# Mutations in a minibinder against a Bacteroidota antibiotic biosynthesis monooxygenase

The starting design was an 87-residue helical minibinder, modelled against a mostly helical patch of an antibiotic biosynthesis monooxygenase from Bacteroidota.

Target sequence: MLIRIAEVEIAADYLNAYKKILQEEAEATVRLEPGVITIFPMYQKENLNHIRILEIYANQEAYAAHLKTPHFLKYKTSTQKMVKSLKLVDMQALDADLMNKIFLKLKL

Starting design: QSGDFSAEGLSDDEIADIFSNLFDGDPEIAREQREFLRENPDLSVEEQFRRFFREVMGDGLDEELLDLLMENLREQVEEKLRRKRRR

Predicted complex (target, then binder):
């Protein structure tokens, strides 16, 4: 299981357009790629242009396939001028088994 | 067949960096792309990019997406060249 947080800073003039495009990308990823467990976009409440995206892939092969999808590349090309900075922070789960219990709480 | 897209003035490393940025700078994709460039030295940079996208994406690539990707790369190359000339 691969876990990452994308730290994204968006130019203020593009924030609404970027969020719409990101929502569409995240939806397509979750729907079309069973190897992508989550793409979960968030933003800082006190700095709205500071985006955080929780990314969880089943394995390295699922991640490599994700980068090559049409919907990911459409997102990258459409948003490249909107992004002031991007940092991809690799993460490790403290307790990966807890994730199954967390997702069971979201059923319905 | 036009040679309208030019990367003259950029090193192979600079060209590879521009290309890999579309893939979040993934080191494995960057490695694959450098290998592809090395194996196809007779192609123009534009044709090298087109072939690599087809190789990497296979049936997931349509002409509209390819045109979008190529236009994005053209803009990045032009921006990089502008920065080098300004100093």
């Amino acid at each position: 299981m691969l876990i990452r947080i994308a730290e994204v800073e968006i130019a203020a003039d593009y924030l609404n357009a970027y969020k719409k495009i990101l929502q569409e990308e995240a939806e397509a990823t979750v729907r079309l790629e069973p190897g992508v467990i989550t793409i979960f976009p968030m933003y800082q409440k006190e700095n709205l242009n500071h985006i955080r995206i929780l990314e969880i892939y089943a394995n390295q092969e699922a991640y490599a396939a994700h980068l090559k999808t049409p919907h990911f590349l459409k997102y990258k090309t459409s948003t490249q001028k909107m992004v002031k900075s991007l940092k991809l922070v690799d993460m490790q789960a403290l307790d990966a088994d807890l994730m199954n219990k967390i997702f069971l709480k979201l059923k319905l | 067949q036009s040679g309208d897209f030019s990367a003259e003035g950029l090193s192979d490393d600079e060209i590879a960096d521009i290309f890999s940025n579309l893939f979040d700078g993934d080191p494995e994709i960057a490695r694959e792309q450098r290998e592809f460039l090395r194996e196809n030295p007779d192609l123009s940079v534009e044709e090298q990019f087109r072939r690599f996208f087809r190789e990497v994406m296979g049936d997931g690539l349509d002409e509209e997406l390819l045109d979008l990707l190529m236009e994005n790369l053209r803009e990045q190359v032009e921006e990089k060249l502008r920065r080098k000339r300004r100093r």

In the binder's loop after helix 1, Phe23 lay against target Leu67 and Leu73, while Asp24 met target Phe72 and Leu88 and formed a salt bridge with target Lys76. Binder Asp26 and Ile29 also covered target Leu67. From helix 3, Val56 reached target Lys68 and Met57 reached target Leu73. Helix 4 ran along the target from Pro70 to Lys81, presenting binder Leu65, Leu68, Leu69, Asn72, Glu75 and Gln76.

All structures and binding effects described here were computed, not measured. Each step mutated the best design so far and was compared with it.

Step 1. Val56→Ile was predicted to be helpful and was kept. In helix 3, valine had rested against target Lys68, whereas the larger isoleucine only grazed it, so the contacts did not explain the gain.

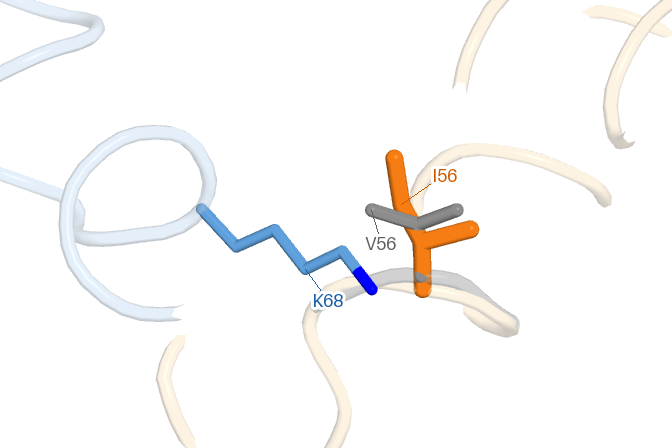
Val56→Ile beside target Lys68, with the old side chain in gray, the new one in orange and the target residue in blue. Only one of the repeated predictions is pictured each time, with dashes for its possible hydrogen bonds; a bond that most other predictions lack is treated as absent in the text.

Step 2. Asn21→Gln + Gln76→Ser was predicted to be harmless but brought no gain and was not kept. Position 21 in helix 1 stayed at the fringe of target Lys76 and Gln80. In helix 4, serine replaced packing against target Gln80 with a hydrogen bond, possibly an even trade.

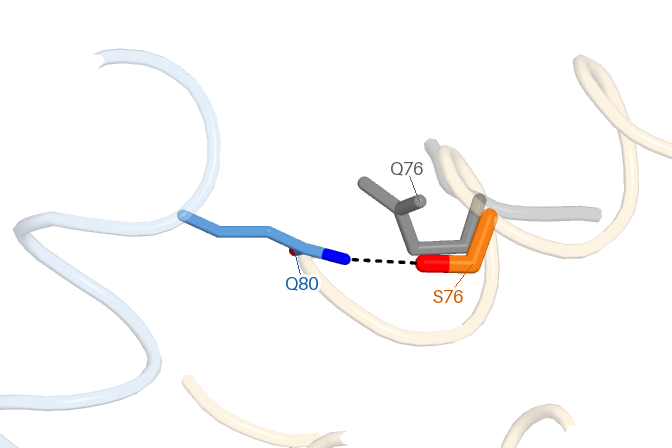
Gln76→Ser beside target Gln80.

Step 3. Asp24→Lys + Leu68→Ser was predicted to be severely harmful. The variant could not be placed reliably on the target, so its contacts were unknown. Lysine would put a positive charge where aspartate had paired with target Lys76, and serine would offer target Thr77 less surface than leucine. Either mutation could have contributed.

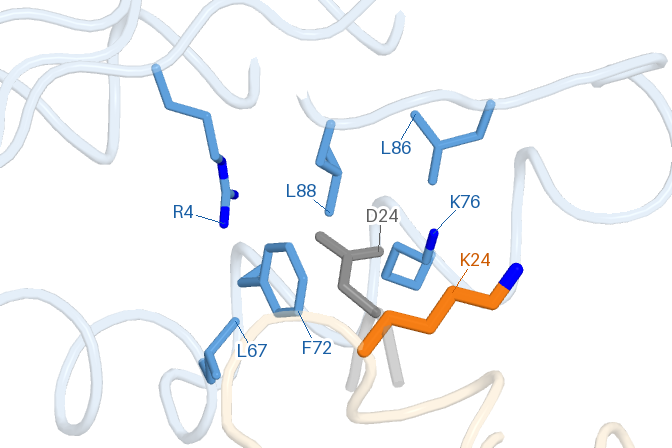
Asp24→Lys, laid onto the earlier design's pose, among target Arg4, Leu67, Phe72, Lys76, Leu86 and Leu88.

Step 4. Leu69→Ile, in helix 4, was predicted to be harmful. Isoleucine kept the contact with target Leu73 and added target Thr77. Elsewhere, binder Glu32 paired with target Lys68 and binder Met57 reached target Pro70, but binder Asp24 lost target Phe72. Branching nearer the backbone may have shifted how the binder sat.

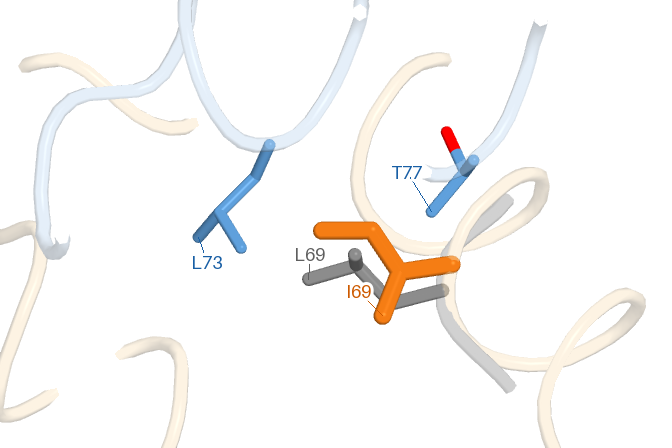
Leu69→Ile with target Leu73 and Thr77.

Step 5. Asn21→Ser + Leu22→Tyr was also predicted to be harmful. In helix 1, position 21 lost its faint contact with target Gln80. Leu22 had skimmed target Phe72, Leu73, Lys76, Thr77 and Gln80, whereas tyrosine settled against Thr77. The ring may have fitted this space poorly, although its effect was not isolated.

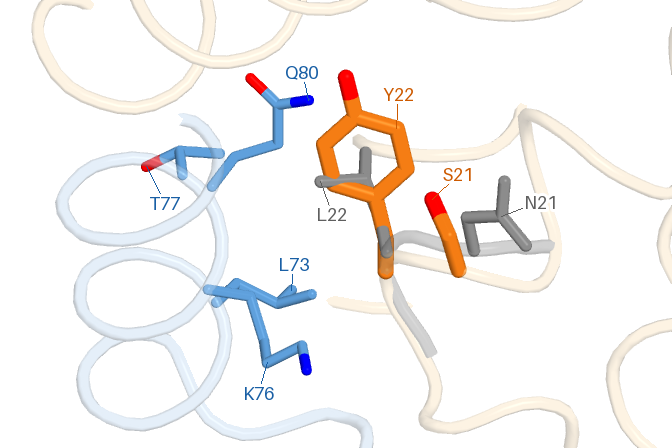
Asn21→Ser + Leu22→Tyr near target Leu73, Lys76, Thr77 and Gln80.

Step 6. Gly60→Ala was predicted to be helpful and joined Ile56 in the best design so far. Glycine, in the loop after helix 3, had hardly reached target Pro70, but alanine packed against it. The added methyl group probably suited the nonpolar proline ring, outweighing looser contact between binder Leu68 and target Thr77.

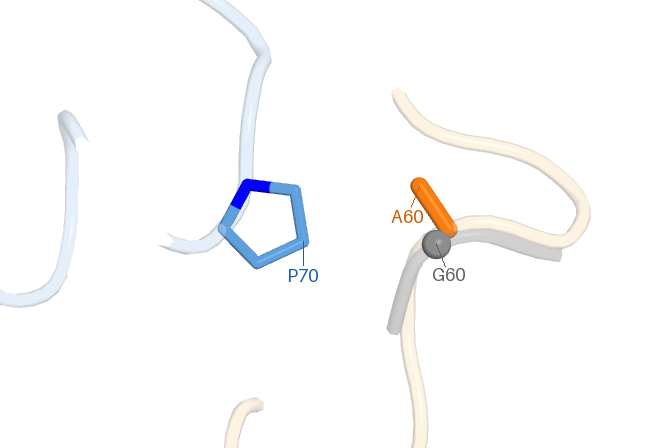
Gly60→Ala beside target Pro70.

Step 7. For Leu22→Arg, the predicted effect was harmful. Leucine's light contacts with target Phe72, Leu73, Lys76 and Thr77 gave way to firmer packing on Leu73, and binder Leu68 regained target Thr77. A positive charge beside a nonpolar patch and target Lys76 may have cost more than the packing returned.

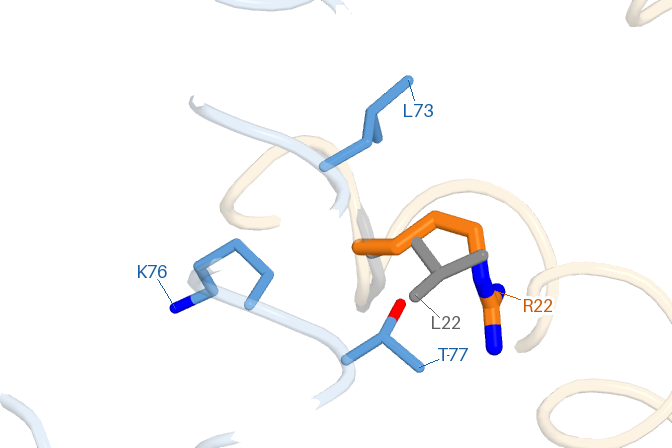
Leu22→Arg near target Leu73, Lys76 and Thr77.

Step 8. Ile56→Gln was predicted to be harmful. In the best design so far, isoleucine now lay against target Lys68, and glutamine kept that contact while adding a hydrogen bond. Because isoleucine outperformed both valine and glutamine, this position appeared to favor nonpolar bulk over a polar link.

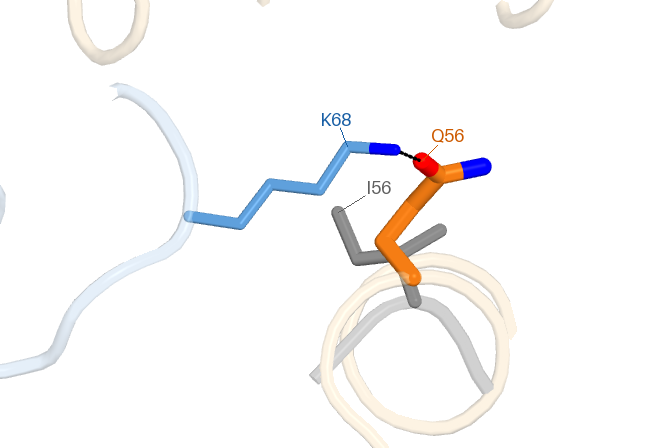
Ile56→Gln beside target Lys68.

Step 9. Gln1→Ser + Leu68→Met was predicted to be harmless, leaving the best design so far unchanged. Neither residue at the binder's N-terminus engaged the target consistently. Methionine leaned on target Lys74 and Thr77, which leucine had only brushed, but the closer contact brought no evident benefit.

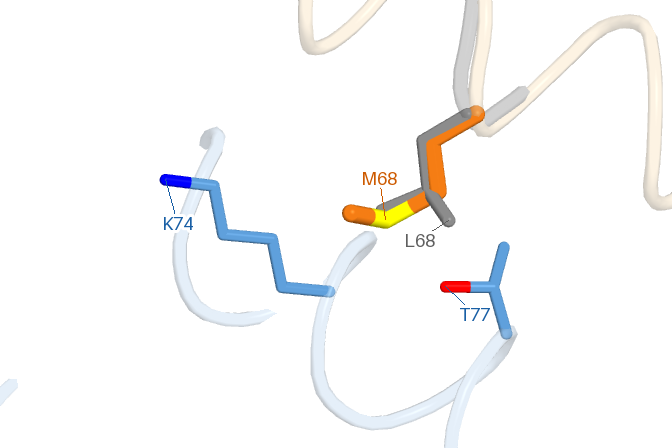
Leu68→Met with target Lys74 and Thr77.

Step 10. Asp26→Ile + Glu75→Gln was predicted to be strongly harmful. Isoleucine in the loop kept target Leu67 and added target Tyr63, while position 75 in helix 4 had no stable contact before or after. Binder Asp24 lost target Phe72, and binder Gln76 lost target Gln80. Those losses, or the removal of two negative charges near a lysine-rich surface, may have been responsible.

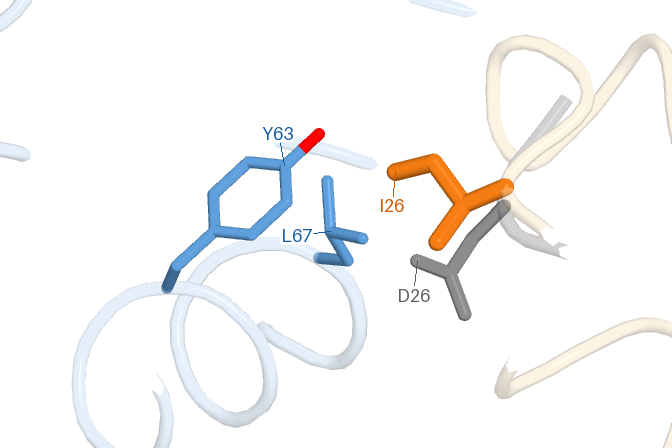
Asp26→Ile with target Tyr63 and Leu67.

Step 11. Phe23→His + Ile29→Glu was likewise predicted to be very harmful. Phenylalanine had covered target Leu67 and Leu73, whereas histidine only skirted target Tyr63 and Leu67. In helix 2, glutamate kept target Leu67 and exchanged packing on target Lys68 for a salt bridge. Binder Asp24 again lost target Phe72. Together, the two polar replacements probably matched the leucine patch poorly.

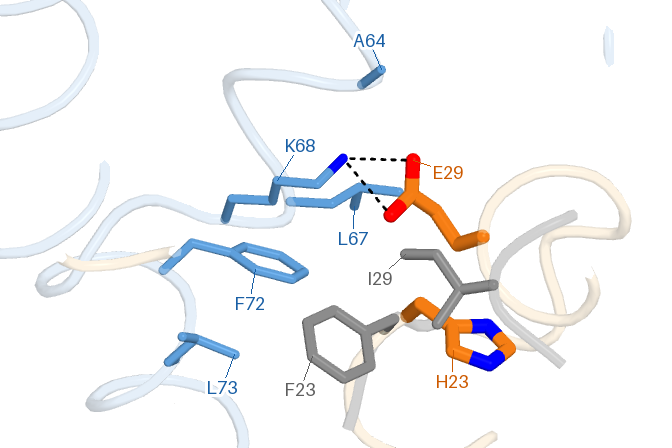
Phe23→His + Ile29→Glu among target Ala64, Leu67, Lys68, Phe72 and Leu73.

Step 12. Phe53→Leu + Asn72→Ser was predicted to be helpful, and both mutations were carried forward. Position 53 in helix 3 made no lasting target contact in either form. In helix 4, serine preserved asparagine's packing on target Thr77 and its hydrogen bond to target Gln80. Binder Ile29 and Ile56 lost their packing on target Leu67 and Lys68, respectively. The contacts did not account for the gain, and neither mutation could be credited alone.

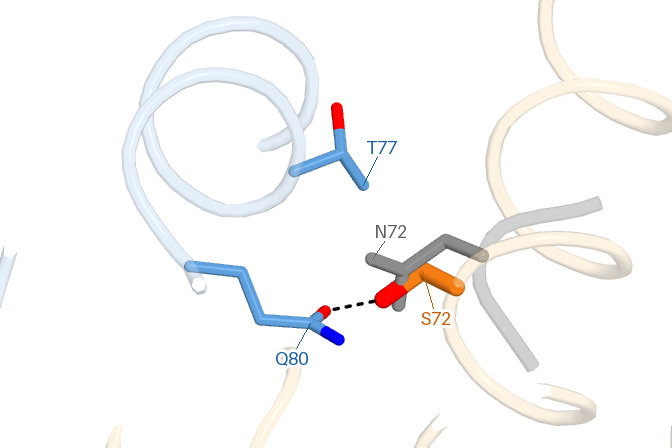
Asn72→Ser with target Thr77 and Gln80.

Step 13. Asp24→Phe + Glu75→Tyr was predicted to be harmful. Phenylalanine spread across target Leu67, Phe72, Lys76, Leu86 and Leu88, and tyrosine firmed up glutamate's faint contacts with target Gln80 and Lys81. However, the salt bridge to target Lys76 was gone. As in steps 3 and 10, lost negative charge may have mattered, here despite broader packing.

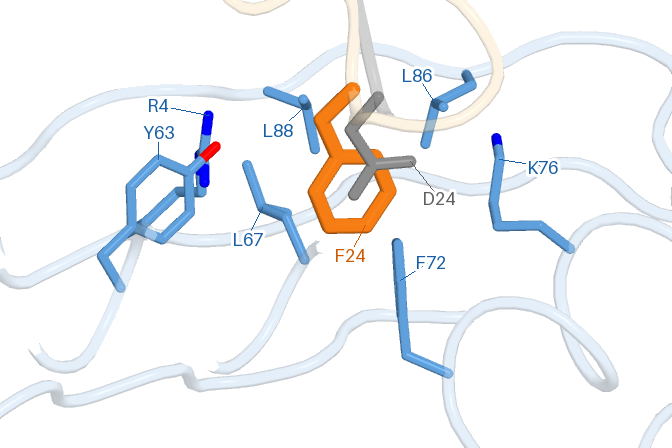
Asp24→Phe among target Arg4, Tyr63, Leu67, Phe72, Lys76, Leu86 and Leu88.

Step 14. Leu68→Gln was predicted to be harmless, with no advantage, and was not adopted. Leucine by now packed against target Lys74 and Thr77. Glutamine retained the Thr77 packing and hydrogen-bonded to target Thr77 and Ser78, which may have offset the lost lysine contact.

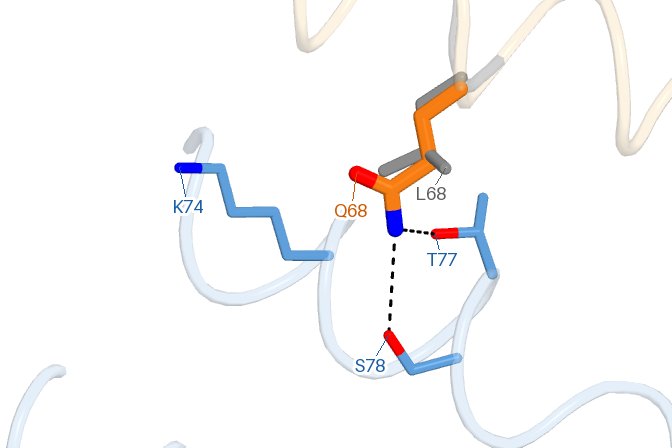
Leu68→Gln with target Lys74, Thr77 and Ser78.

Step 15. Leu68→Tyr was predicted to be severely harmful. Tyrosine kept both of leucine's contacts and added a hydrogen bond to target Thr77, so the contacts offered no explanation. Since methionine and glutamine had been tolerated, the site may have required a flexible side chain rather than a bulky, rigid ring.

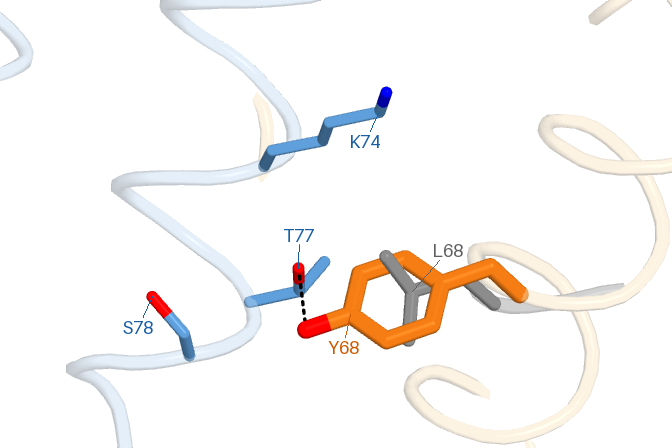
Leu68→Tyr with target Lys74, Thr77 and Ser78.

Step 16. For Ser72→Gly, the predicted effect was neutral, and serine stayed. Glycine gave up the packing on target Thr77 but bonded to target Gln80 through its backbone, while binder Ile29 regained target Leu67. The hydrogen bond apparently did not need a side chain.

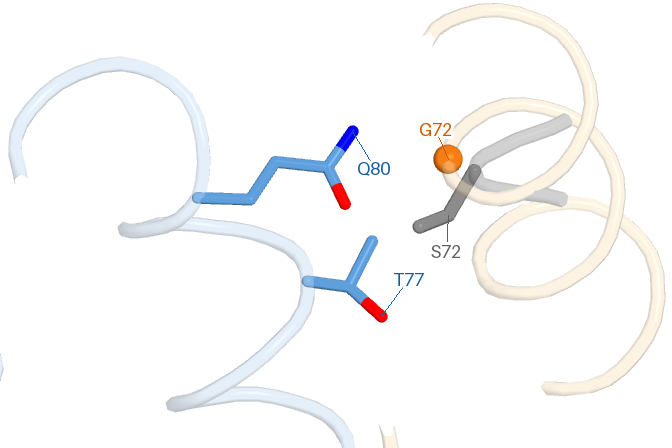
Ser72→Gly with target Thr77 and Gln80.

Step 17. Met57→Tyr + Arg74→Glu was predicted to be highly harmful, and no trustworthy arrangement of the complex emerged. Met57 in helix 3 had rested on target Leu73, where tyrosine may have been too bulky. Binder Arg74 had no regular target contact, but reversing its charge could have disturbed helix 4. The two effects could not be separated.

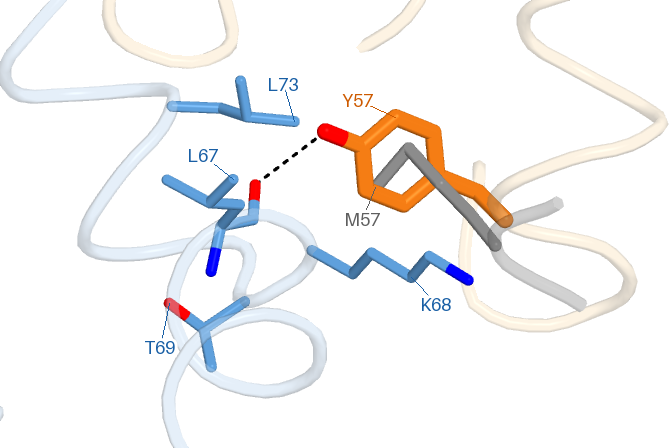
Met57→Tyr near target Leu67, Lys68, Thr69 and Leu73.

The best design overall came from step 12 and carried Phe53→Leu + Val56→Ile + Gly60→Ala + Asn72→Ser. It was predicted to be far better than the start, and its interface was modelled with confidence.

Final design: QSGDFSAEGLSDDEIADIFSNLFDGDPEIAREQREFLRENPDLSVEEQFRRFLREIMGDALDEELLDLLMESLREQVEEKLRRKRRR

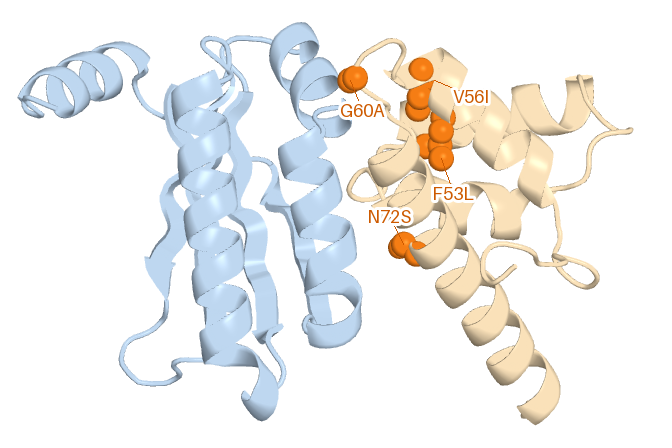
The final complex, with the target in pale blue, the binder in pale orange and the side chains that differ from the start as orange spheres.

Overall, the predictions favored nonpolar cover for target Leu67, Pro70 and Leu73, supplied by binder Phe23, Met57, Ala60, Leu65 and Leu69. They also favored an acidic binder loop, with Asp24 paired to target Lys76 and Asp26 nearby, although binder positions 23, 24, 26 and 57 were changed only in double mutations. Leucine did best at binder position 22 and isoleucine at 56. Helix 4 was more permissive near target Thr77 and Gln80: position 68 accepted leucine, methionine or glutamine, and a small residue hydrogen-bonded to target Gln80 sufficed at 72.

On the binder, the predictions argued against removing the loop's acids, making positions 23 and 29 polar together, and placing arginine at 22, glutamine at 56, tyrosine at 68 or isoleucine at 69. Tyrosine at 22 or 57 was also suspect. Extra contacts alone were a poor guide, and the predictions favored modest changes that preserved both the nonpolar patch and the salt bridge to target Lys76.